# Nanobody substitutions against a bacterial VOC domain protein

The target was a bacterial protein containing a VOC (vicinal oxygen chelate) domain, and the binder was a 113-residue nanobody.

Target sequence: MITKMATVAVYVEDQQRAKVFWTEKVGFEVKQEHPMGPNSSWLEVGPAGAQTALVLYPKSMMSNWQEQKASIVFECTEVEKTYETMRANGVVFQGELNKMQWGTYATFQDEDGNSFLLKG

Starting nanobody: QVQLVESGGGLVQPGRSLRLSCAASGYVDISLASAWYRQAPGKQRELVASIFRNGNTNYADSVKGRFTISRDNGKNTVYLQMNSLKPEDTAVYYCNVLGPRYWGQGTQVTVSS

Here is the predicted structure of the unmutated complex.
Amino acid sequence: MITKMATVAVYVEDQQRAKVFWTEKVGFEVKQEHPMGPNSSWLEVGPAGAQTALVLYPKSMMSNWQEQKASIVFECTEVEKTYETMRANGVVFQGELNKMQWGTYATFQDEDGNSFLLKG
Amino acid sequence: QVQLVESGGGLVQPGRSLRLSCAASGYVDISLASAWYRQAPGKQRELVASIFRNGNTNYADSVKGRFTISRDNGKNTVYLQMNSLKPEDTAVYYCNVLGPRYWGQGTQVTVSS
Repeated sequence: MITKMATVAVYVEDQQRAKVFWTEKVGFEVKQEHPMGPNSSWLEVGPAGAQTALVLYPKSMMSNWQEQKASIVFECTEVEKTYETMRANGVVFQGELNKMQWGTYATFQDEDGNSFLLKG
Repeated sequence: QVQLVESGGGLVQPGRSLRLSCAASGYVDISLASAWYRQAPGKQRELVASIFRNGNTNYADSVKGRFTISRDNGKNTVYLQMNSLKPEDTAVYYCNVLGPRYWGQGTQVTVSS
């Protein structure tokens, strides 16, 4: 019996740069960080209290990482405030918030070109 | 339920070999990232060897050329081949899968003349 979705991989060139992006610019916390080599770690980030974490996995350790990407949606409270805060912190968005009958959303990118949907 | 069971430890003379096994049960994919750590009495746990999805490995300097990490995805098992053992390799060896999420209970390796 499946009990939870524990992690989703996000492929990055530099784990420490990605750690800064997700914690300082997006506002996630480090869930796990454990050394796995001189320049590599098992690194998980995610919202406080969330069951699911992103694993920031080195591209150099995954063959065909470009074909392994998942489509990820982050739900948030106060989406306009969240969007403005993330932009002020340096997060690059594809355009402005889109307000639709079924919700408000925008797409942002990390520093490795991975895309994510923010929805509220 | 996930369990990691280490085996293959024991008491051996310097220069001999041991092969440690870590069998994973449950819904754990060992192929994403697996590692062996060890802890000697009074010391911090240290990385010994790791293996990633594409087969890339890392080794502690103290074991390079003597130890080999490998895996058999069909048996859901991670191995550590330890050759040319030294008294300094004496420790409890722990298997780890998916970073700090799953740890075994450890297997004692003692190298003594």

The site comprised strand residues of the target, including Q32, H34, M36, W42, E44 and Y57, together with helical S60 and M61 and the loop residues M62 and S63. Numbering runs sequentially along each chain and follows no antibody scheme.

All structures and effects were computed, and none was confirmed by experiment. Each variant was built on and compared with the template, meaning the best design up to that point.

## Variant 1: Y27V and N58D

Binder Y27, in CDR1, had no steady contact with the target. N58, in CDR2, hydrogen-bonded to the backbone of target M36 and packed against G37 and P38.

The prediction was that these substitutions would compromise binding. No reliable pose emerged, and the starting design remained the template. A charge beside that largely nonpolar stretch may have been costly, but its effect could not be separated from that of Y27V.

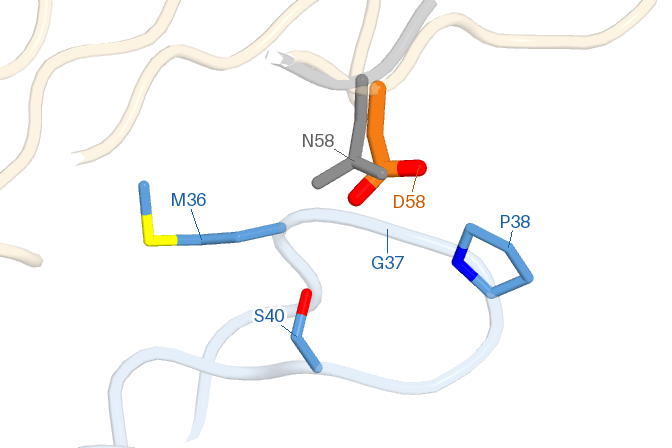
N58D beside target M36, G37, P38 and S40, with the old side chain in gray, the new one in orange and the target's residues in blue. Each close-up shows one of several predicted models, with close polar atoms joined by dashes; the description keeps to bonds found in a majority of the models.

## Variant 2: R53M, N58M and R101I

Binder R53, in CDR2, bonded through its backbone to target Y57 and packed against M62. N58 lay along target M36 to P38, and R101, in CDR3, formed a salt bridge with target E44 while sitting near the like-charged K4.

The resulting binder was predicted to grip less firmly than the template and could not be placed with confidence. Isoleucine cannot form a salt bridge, which offered one possible reason among three changes.

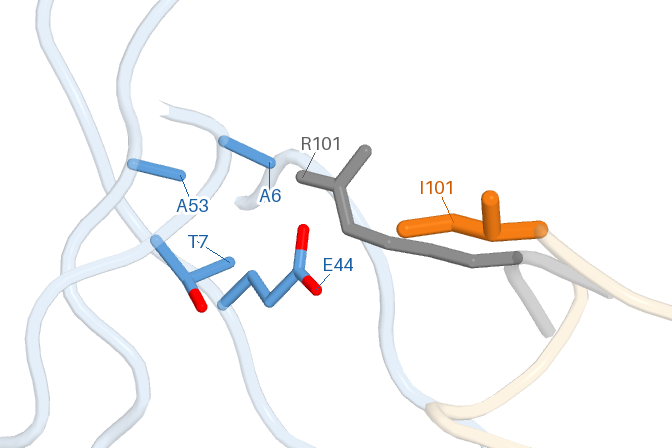
R101I near target A6, T7 and E44, with the variant overlaid on the template's pose.

## Variant 3: S34M

Binder S34, in CDR1, only grazed target M36.

If tested, S34M was expected to come out behind the template. Its pose was uncertain, so contacts could not explain the loss. The longer side chain may have disturbed the nanobody's own packing.

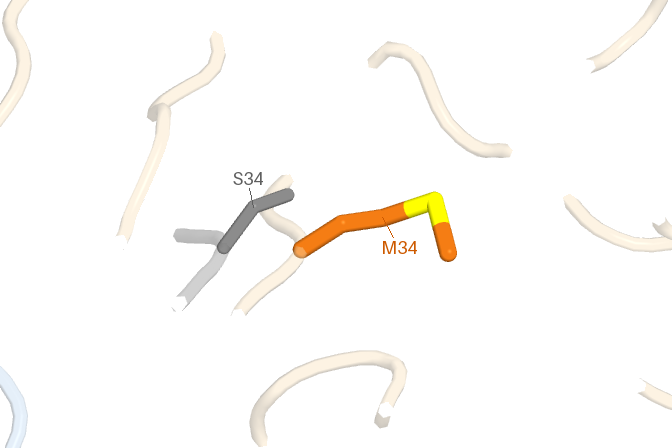
S34M, with no target residue near enough to be drawn.

## Variant 4: R53L, N58Y and P100L

Binder R53 contacted target Y57 and M62, and N58 contacted target M36 to P38. P100, in CDR3, rested against target Q32, H34 and W42.

Predicted binding suffered with these substitutions, and the model settled on no dependable arrangement. Three separate parts of the interface had changed at once, leaving the cause open.

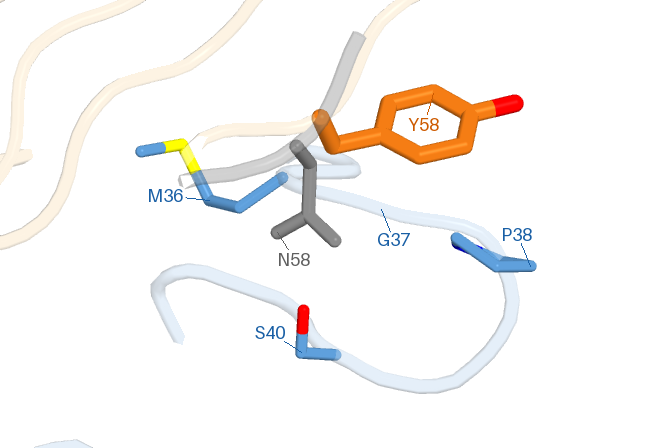
N58Y beside target M36, G37, P38 and S40.

## Variant 5: N54Y and N58I

Binder N54, in CDR2, hydrogen-bonded to the backbone of target S60, shared a backbone-to-backbone bond with M61 and packed against that residue. N58 supplied its bond to target M36.

This pair yielded a weaker predicted grip, with no trustworthy pose. Asparagine's small amide suits exposed backbone, and replacing two with bulkier residues may have left those target groups without partners.

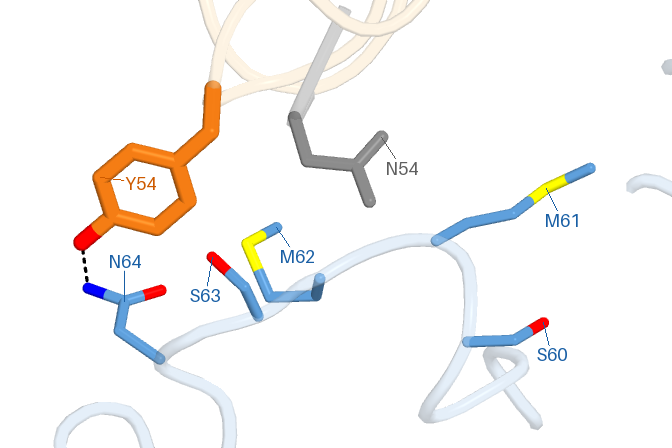
N54Y beside target S60, M61, M62 and S63.

## Variant 6: S34G and P100A

Binder S34 made marginal contact with target M36, while P100 packed against target Q32, H34 and W42.

The variant was predicted to fall behind the template, and its placement was unresolved. Introducing glycine and removing proline both loosen a backbone, so added flexibility was a possible but unproven cause.

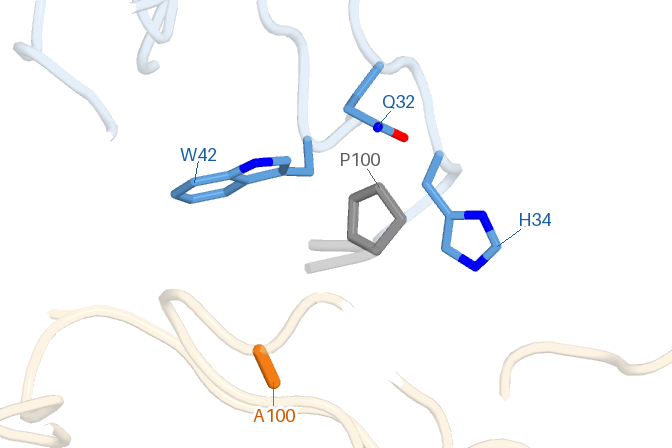
P100A near target Q32, H34 and W42, with the variant overlaid on the template's pose.

## Variant 7: N58M

Here the only change was at binder N58, which bonded to the backbone of target M36 and touched G37 and P38.

Binding would probably be about the same with N58M, according to the prediction, so the template was kept. M58 lost the hydrogen bond but packed against target G37, S40 and M61. Elsewhere, binder R101 gained contact with target A6, and binder F52 lost contact with target Y57.

New packing seemingly offset what was lost. This also suggested that variant 2 had suffered from R53M, R101I or the combination, rather than from N58M alone.

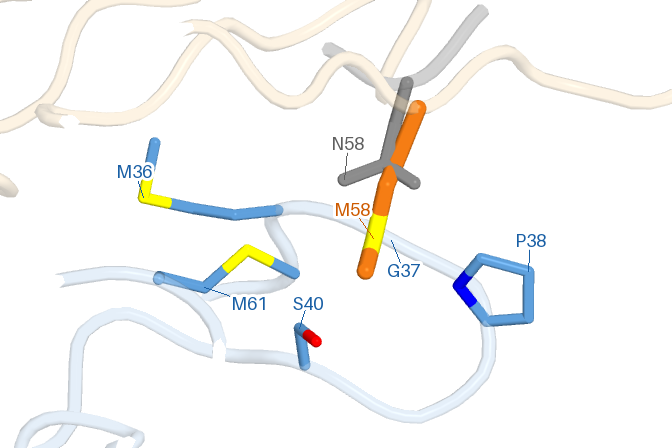
N58M among target M36, G37, P38, S40 and M61.

## Variant 8: R53Q

Binder R53 bonded through its backbone to target Y57 and lay against M62, with no salt bridge to the target.

R53Q yielded a binder predicted to grip more firmly, and it became the template. Q53 kept both contacts and added a hydrogen bond to the backbone of target S63. That bond was the likely benefit, since a neutral amide can pair with backbone groups in a way that the methionine and leucine tried earlier cannot.

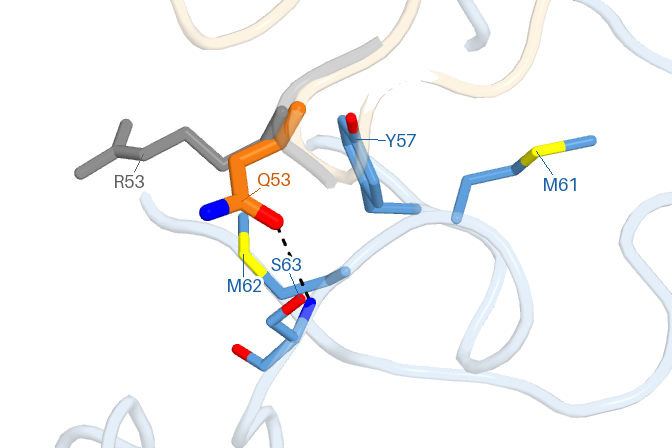
R53Q beside target Y57, M61, M62 and S63.

## Variant 9: L98M, P100R and R101Y

In CDR3, binder L98 packed against target W42, P100 touched target Q32 and W42, and R101 paired with target E44.

This variant was expected to come out roughly level with the template and was not carried forward. M98 still touched target W42, while R100 packed against Q32 and E44 and took over the salt bridge. Y101 lay against target A6 and T7, and framework residue L47 gained contact with target P35. Apparently the positive charge could reach E44 from either position.

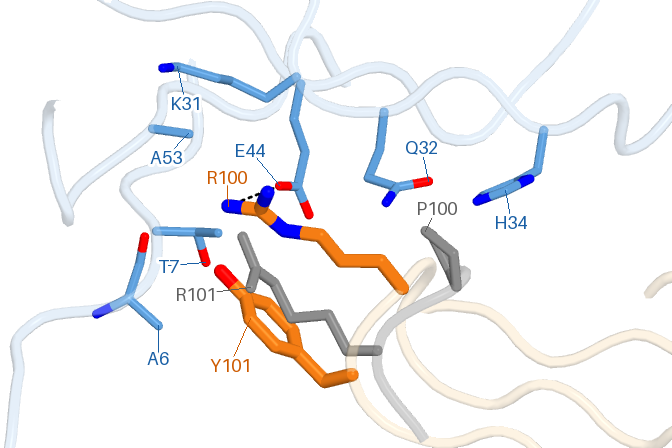
P100R and R101Y near target A6, T7, Q32, H34 and E44.

## Variant 10: L32M and S50A

Binder L32, in CDR1, packed against target W42 and Y57 and bonded to Y57 through its backbone. S50, in CDR2, touched target M36 and hydrogen-bonded to its backbone.

Together the substitutions improved predicted binding, and both entered the template. M32 kept the Y57 contacts and, in this model, packed against target M62 in place of W42. A50 still touched target M36 without the hydrogen bond.

Flexible methionine may have fitted the aromatic and methionine surface better, and alanine plausibly suited the nonpolar side chain of M36. Neither was tried alone.

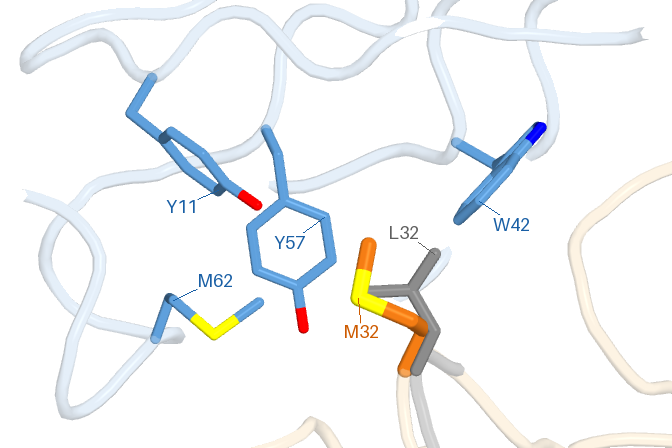
L32M near target Y11, W42, Y57 and M62.

## Variant 11: A50H and L98F

Binder A50 sat against target M36, and L98 against target W42.

The predicted grip was far weaker than the template's, and no credible pose was found. Both substitutions put a rigid ring where a smaller side chain already met the target, so crowding was a reasonable suspicion.

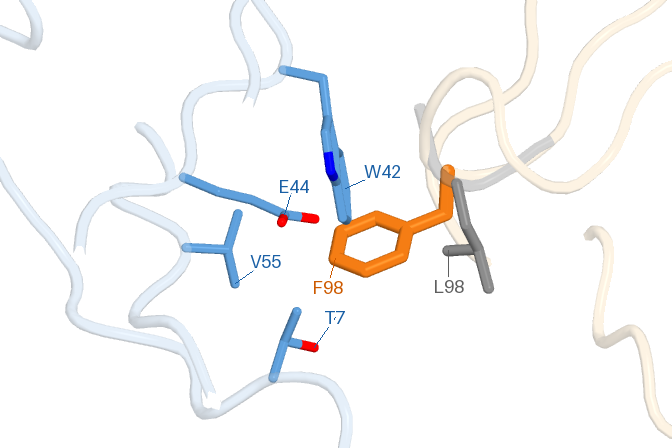
L98F near target T7, W42, E44 and V55, with the variant overlaid on the template's pose.

## Variant 12: A50V, P100Y and R101I

Binder A50 touched target M36, P100 lay against target Q32, H34 and W42, and R101 held the salt bridge to target E44.

The calculation put this variant far behind the template, without a convincing pose. Unlike variant 9, it left no arginine at either 100 or 101 to meet E44. Added bulk at 50 or 100 could also have contributed.

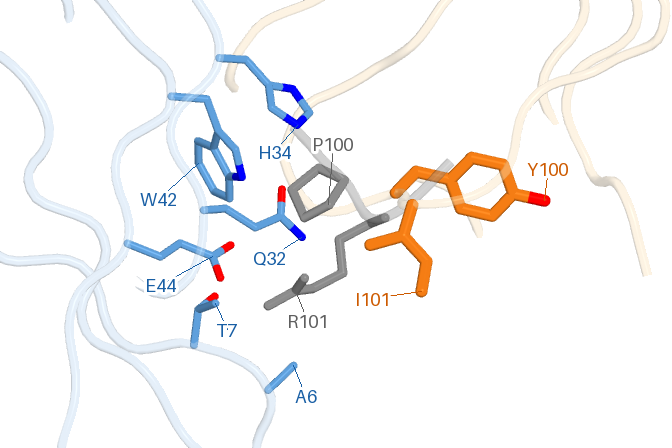
P100Y and R101I near target T7, Q32, H34, W42 and E44.

## Variant 13: A33D, F52L and N56P

Binder A33, in CDR1, packed against target M36 and W42. In CDR2, F52 touched target M36 and M61, while N56 touched M61 and bonded to the backbone of S60.

These changes were predicted to compromise binding severely, and the binder's position became uncertain. Aspartate probably fitted poorly against methionine and tryptophan, though losing the aromatic ring or constraining CDR2 with proline might have mattered as much.

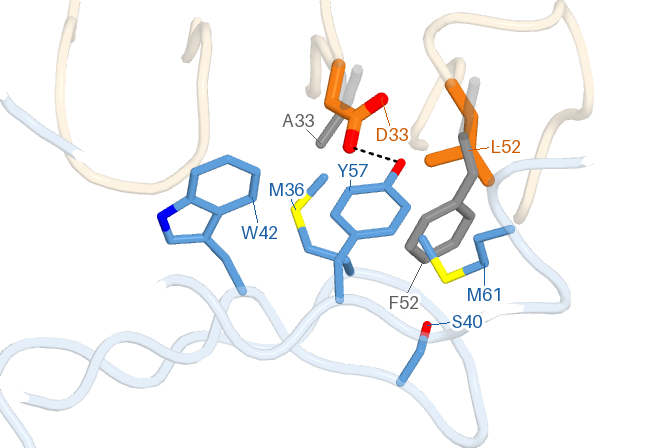
A33D and F52L near target M36, S40, W42, Y57 and M61.

## Variant 14: N58Y

In this template, binder N58 bonded to the backbone of target M36 and packed against G37.

N58Y alone gave a binder predicted to hold the target less firmly, and the template stood. Y58 packed against target G37 and P38 but made no bond to M36. In this setting, the ring's packing apparently did not repay the lost bond.

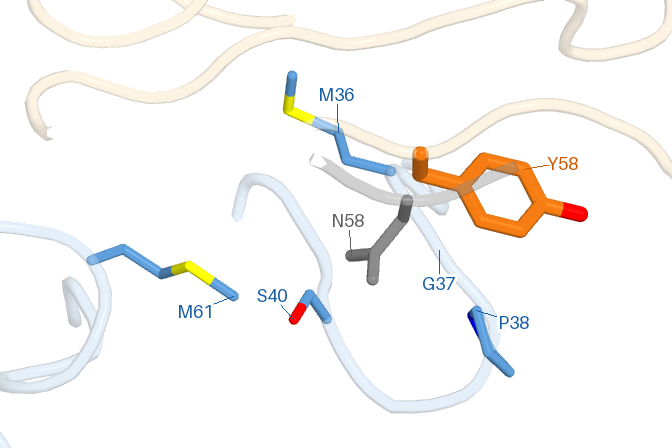
N58Y beside target M36, G37, P38, S40 and M61.

## Variant 15: N58Y, L98N and P100S

The same substitution at binder N58, beside target M36 and G37, was combined with two in CDR3. There, L98 packed against target W42, and P100 against target Q32, H34 and W42.

If tested, this combination was expected to come out ahead, and it became the template. Y58 again touched target G37 and P38, while N98 only brushed W42 and S100 only brushed Q32. Binder G99 gained a backbone hydrogen bond to target Q32, and binder L47 gained contact with target P35.

Since N58Y alone had been unfavorable, the gain depended on the CDR3 changes, possibly acting together with Y58. The two polar residues may have let the loop settle differently and present its backbone to Q32.

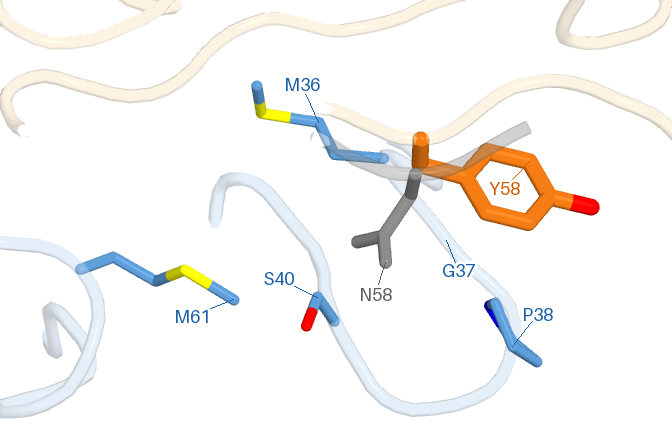
N58Y near target M36, G37, P38, S40 and M61.

## Variant 16: M32Y, Q53P and N54Y

Binder M32 packed against target W42, Y57 and M62. Q53 bonded to target Y57 and S63 and touched M62, while N54 bonded to target S60 and M61.

Predicted binding deteriorated sharply, and no reliable complex was obtained. Proline lacks both a backbone NH and glutamine's amide, and the two tyrosines added bulk. Together they probably disrupted the hydrogen bonds along this segment of the target.

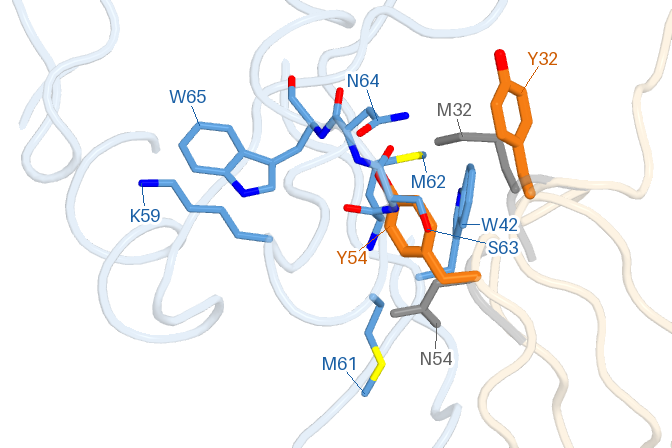
M32Y and N54Y near target W42, M61, M62 and S63, with the variant overlaid on the template's pose.

## Variant 17: N56H, G99W and R101D

Binder N56 packed against target M61, G99 bonded through its backbone to target Q32, and R101 paired with target E44.

The modelled grip was much less firm than the template's. H56 still touched target M61. W99 hydrogen-bonded to target H34 and packed against H34, M36 and W42, and D101 bonded to target Q32.

However, the G99 backbone bond, the salt bridge and the contact between binder L47 and target P35 all disappeared. Those losses, with a negative charge now near E44, likely outweighed the extra packing.

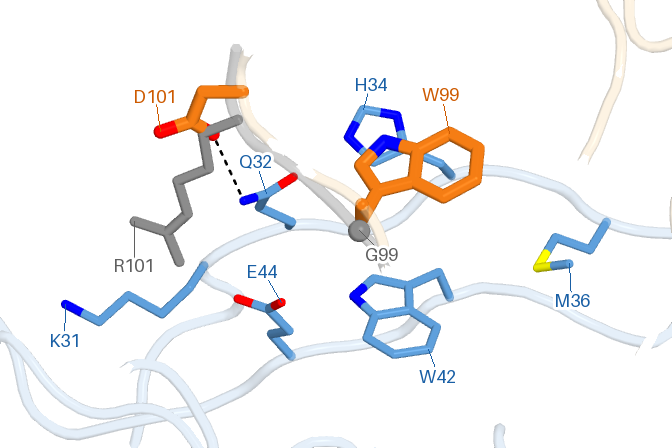
G99W and R101D near target Q32, H34, M36, W42 and E44.

## Variant 18: F52Y, Y58S and R101Y

Binder F52 packed against target M36, S40 and M61, Y58 covered target G37 and P38, and R101 formed the salt bridge with target E44.

The prediction placed this variant well behind the template. Y52 kept its packing against target M36 and M61 and hydrogen-bonded to S40, but S58 made only glancing contact with target M36 to P38. Y101 touched target K31 and Q32 and hydrogen-bonded to E44.

The new bonds probably could not replace the ring at 58 and the charge pair. R101Y had been tolerated in variant 9, but there R100 supplied the charge.

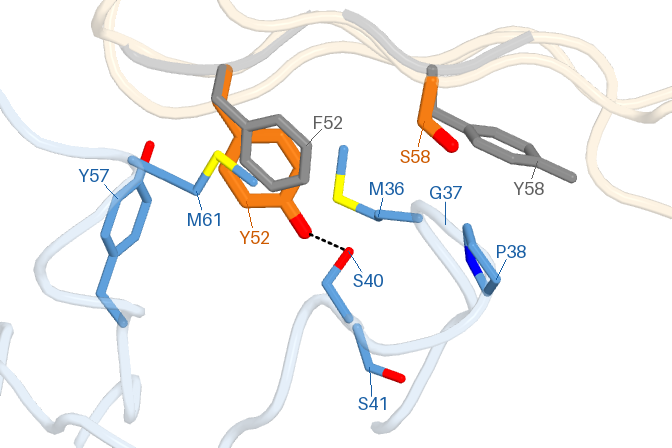
F52Y and Y58S near target M36, G37, P38, S40 and M61.

## The resulting design

Variant 15 was the best design overall, carrying L32M, S50A, R53Q, N58Y, L98N and P100S. Its predicted binding was far better than that of the starting nanobody, although confidence in the modelled interface was only moderate.

Final nanobody: QVQLVESGGGLVQPGRSLRLSCAASGYVDISMASAWYRQAPGKQRELVAAIFQNGNTYYADSVKGRFTISRDNGKNTVYLQMNSLKPEDTAVYYCNVNGSRYWGQGTQVTVSS

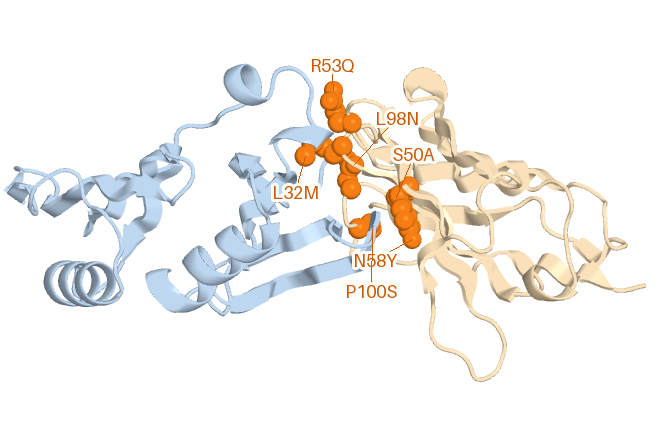
The whole final complex, with the target in pale blue, the binder in pale orange and the side chains that differ from the start as orange spheres.

## What the predictions favored

The predictions favored nonpolar packing over target M36, W42, Y57, M61 and M62. The binder supplied it with a flexible methionine at 32, small alanines at 33 and 50, and an aromatic ring at 52. Its framework contributed too, with Y37 bonding to the backbone of target P35, L47 touching P35 and M36, and W103 packing against H34.

Along target S60 to S63, the predictions favored neutral amides at binder 53 and 54 that could bond to exposed backbone. R53Q was the only substitution shown to help on its own. Position 58 depended on context, as tyrosine was favored only alongside N98 and S100.

In CDR3, the preferred arrangement had small polar residues flanking G99, its backbone bonded to target Q32, and an arginine within reach of target E44. Every variant that removed that charge without replacing it fared worse, though each carried other changes.

The predictions also argued against methionine at binder 34 and, on evidence from combinations only, against larger residues at 50, 54 and 99, aspartate at 33, and proline at 53 or 56.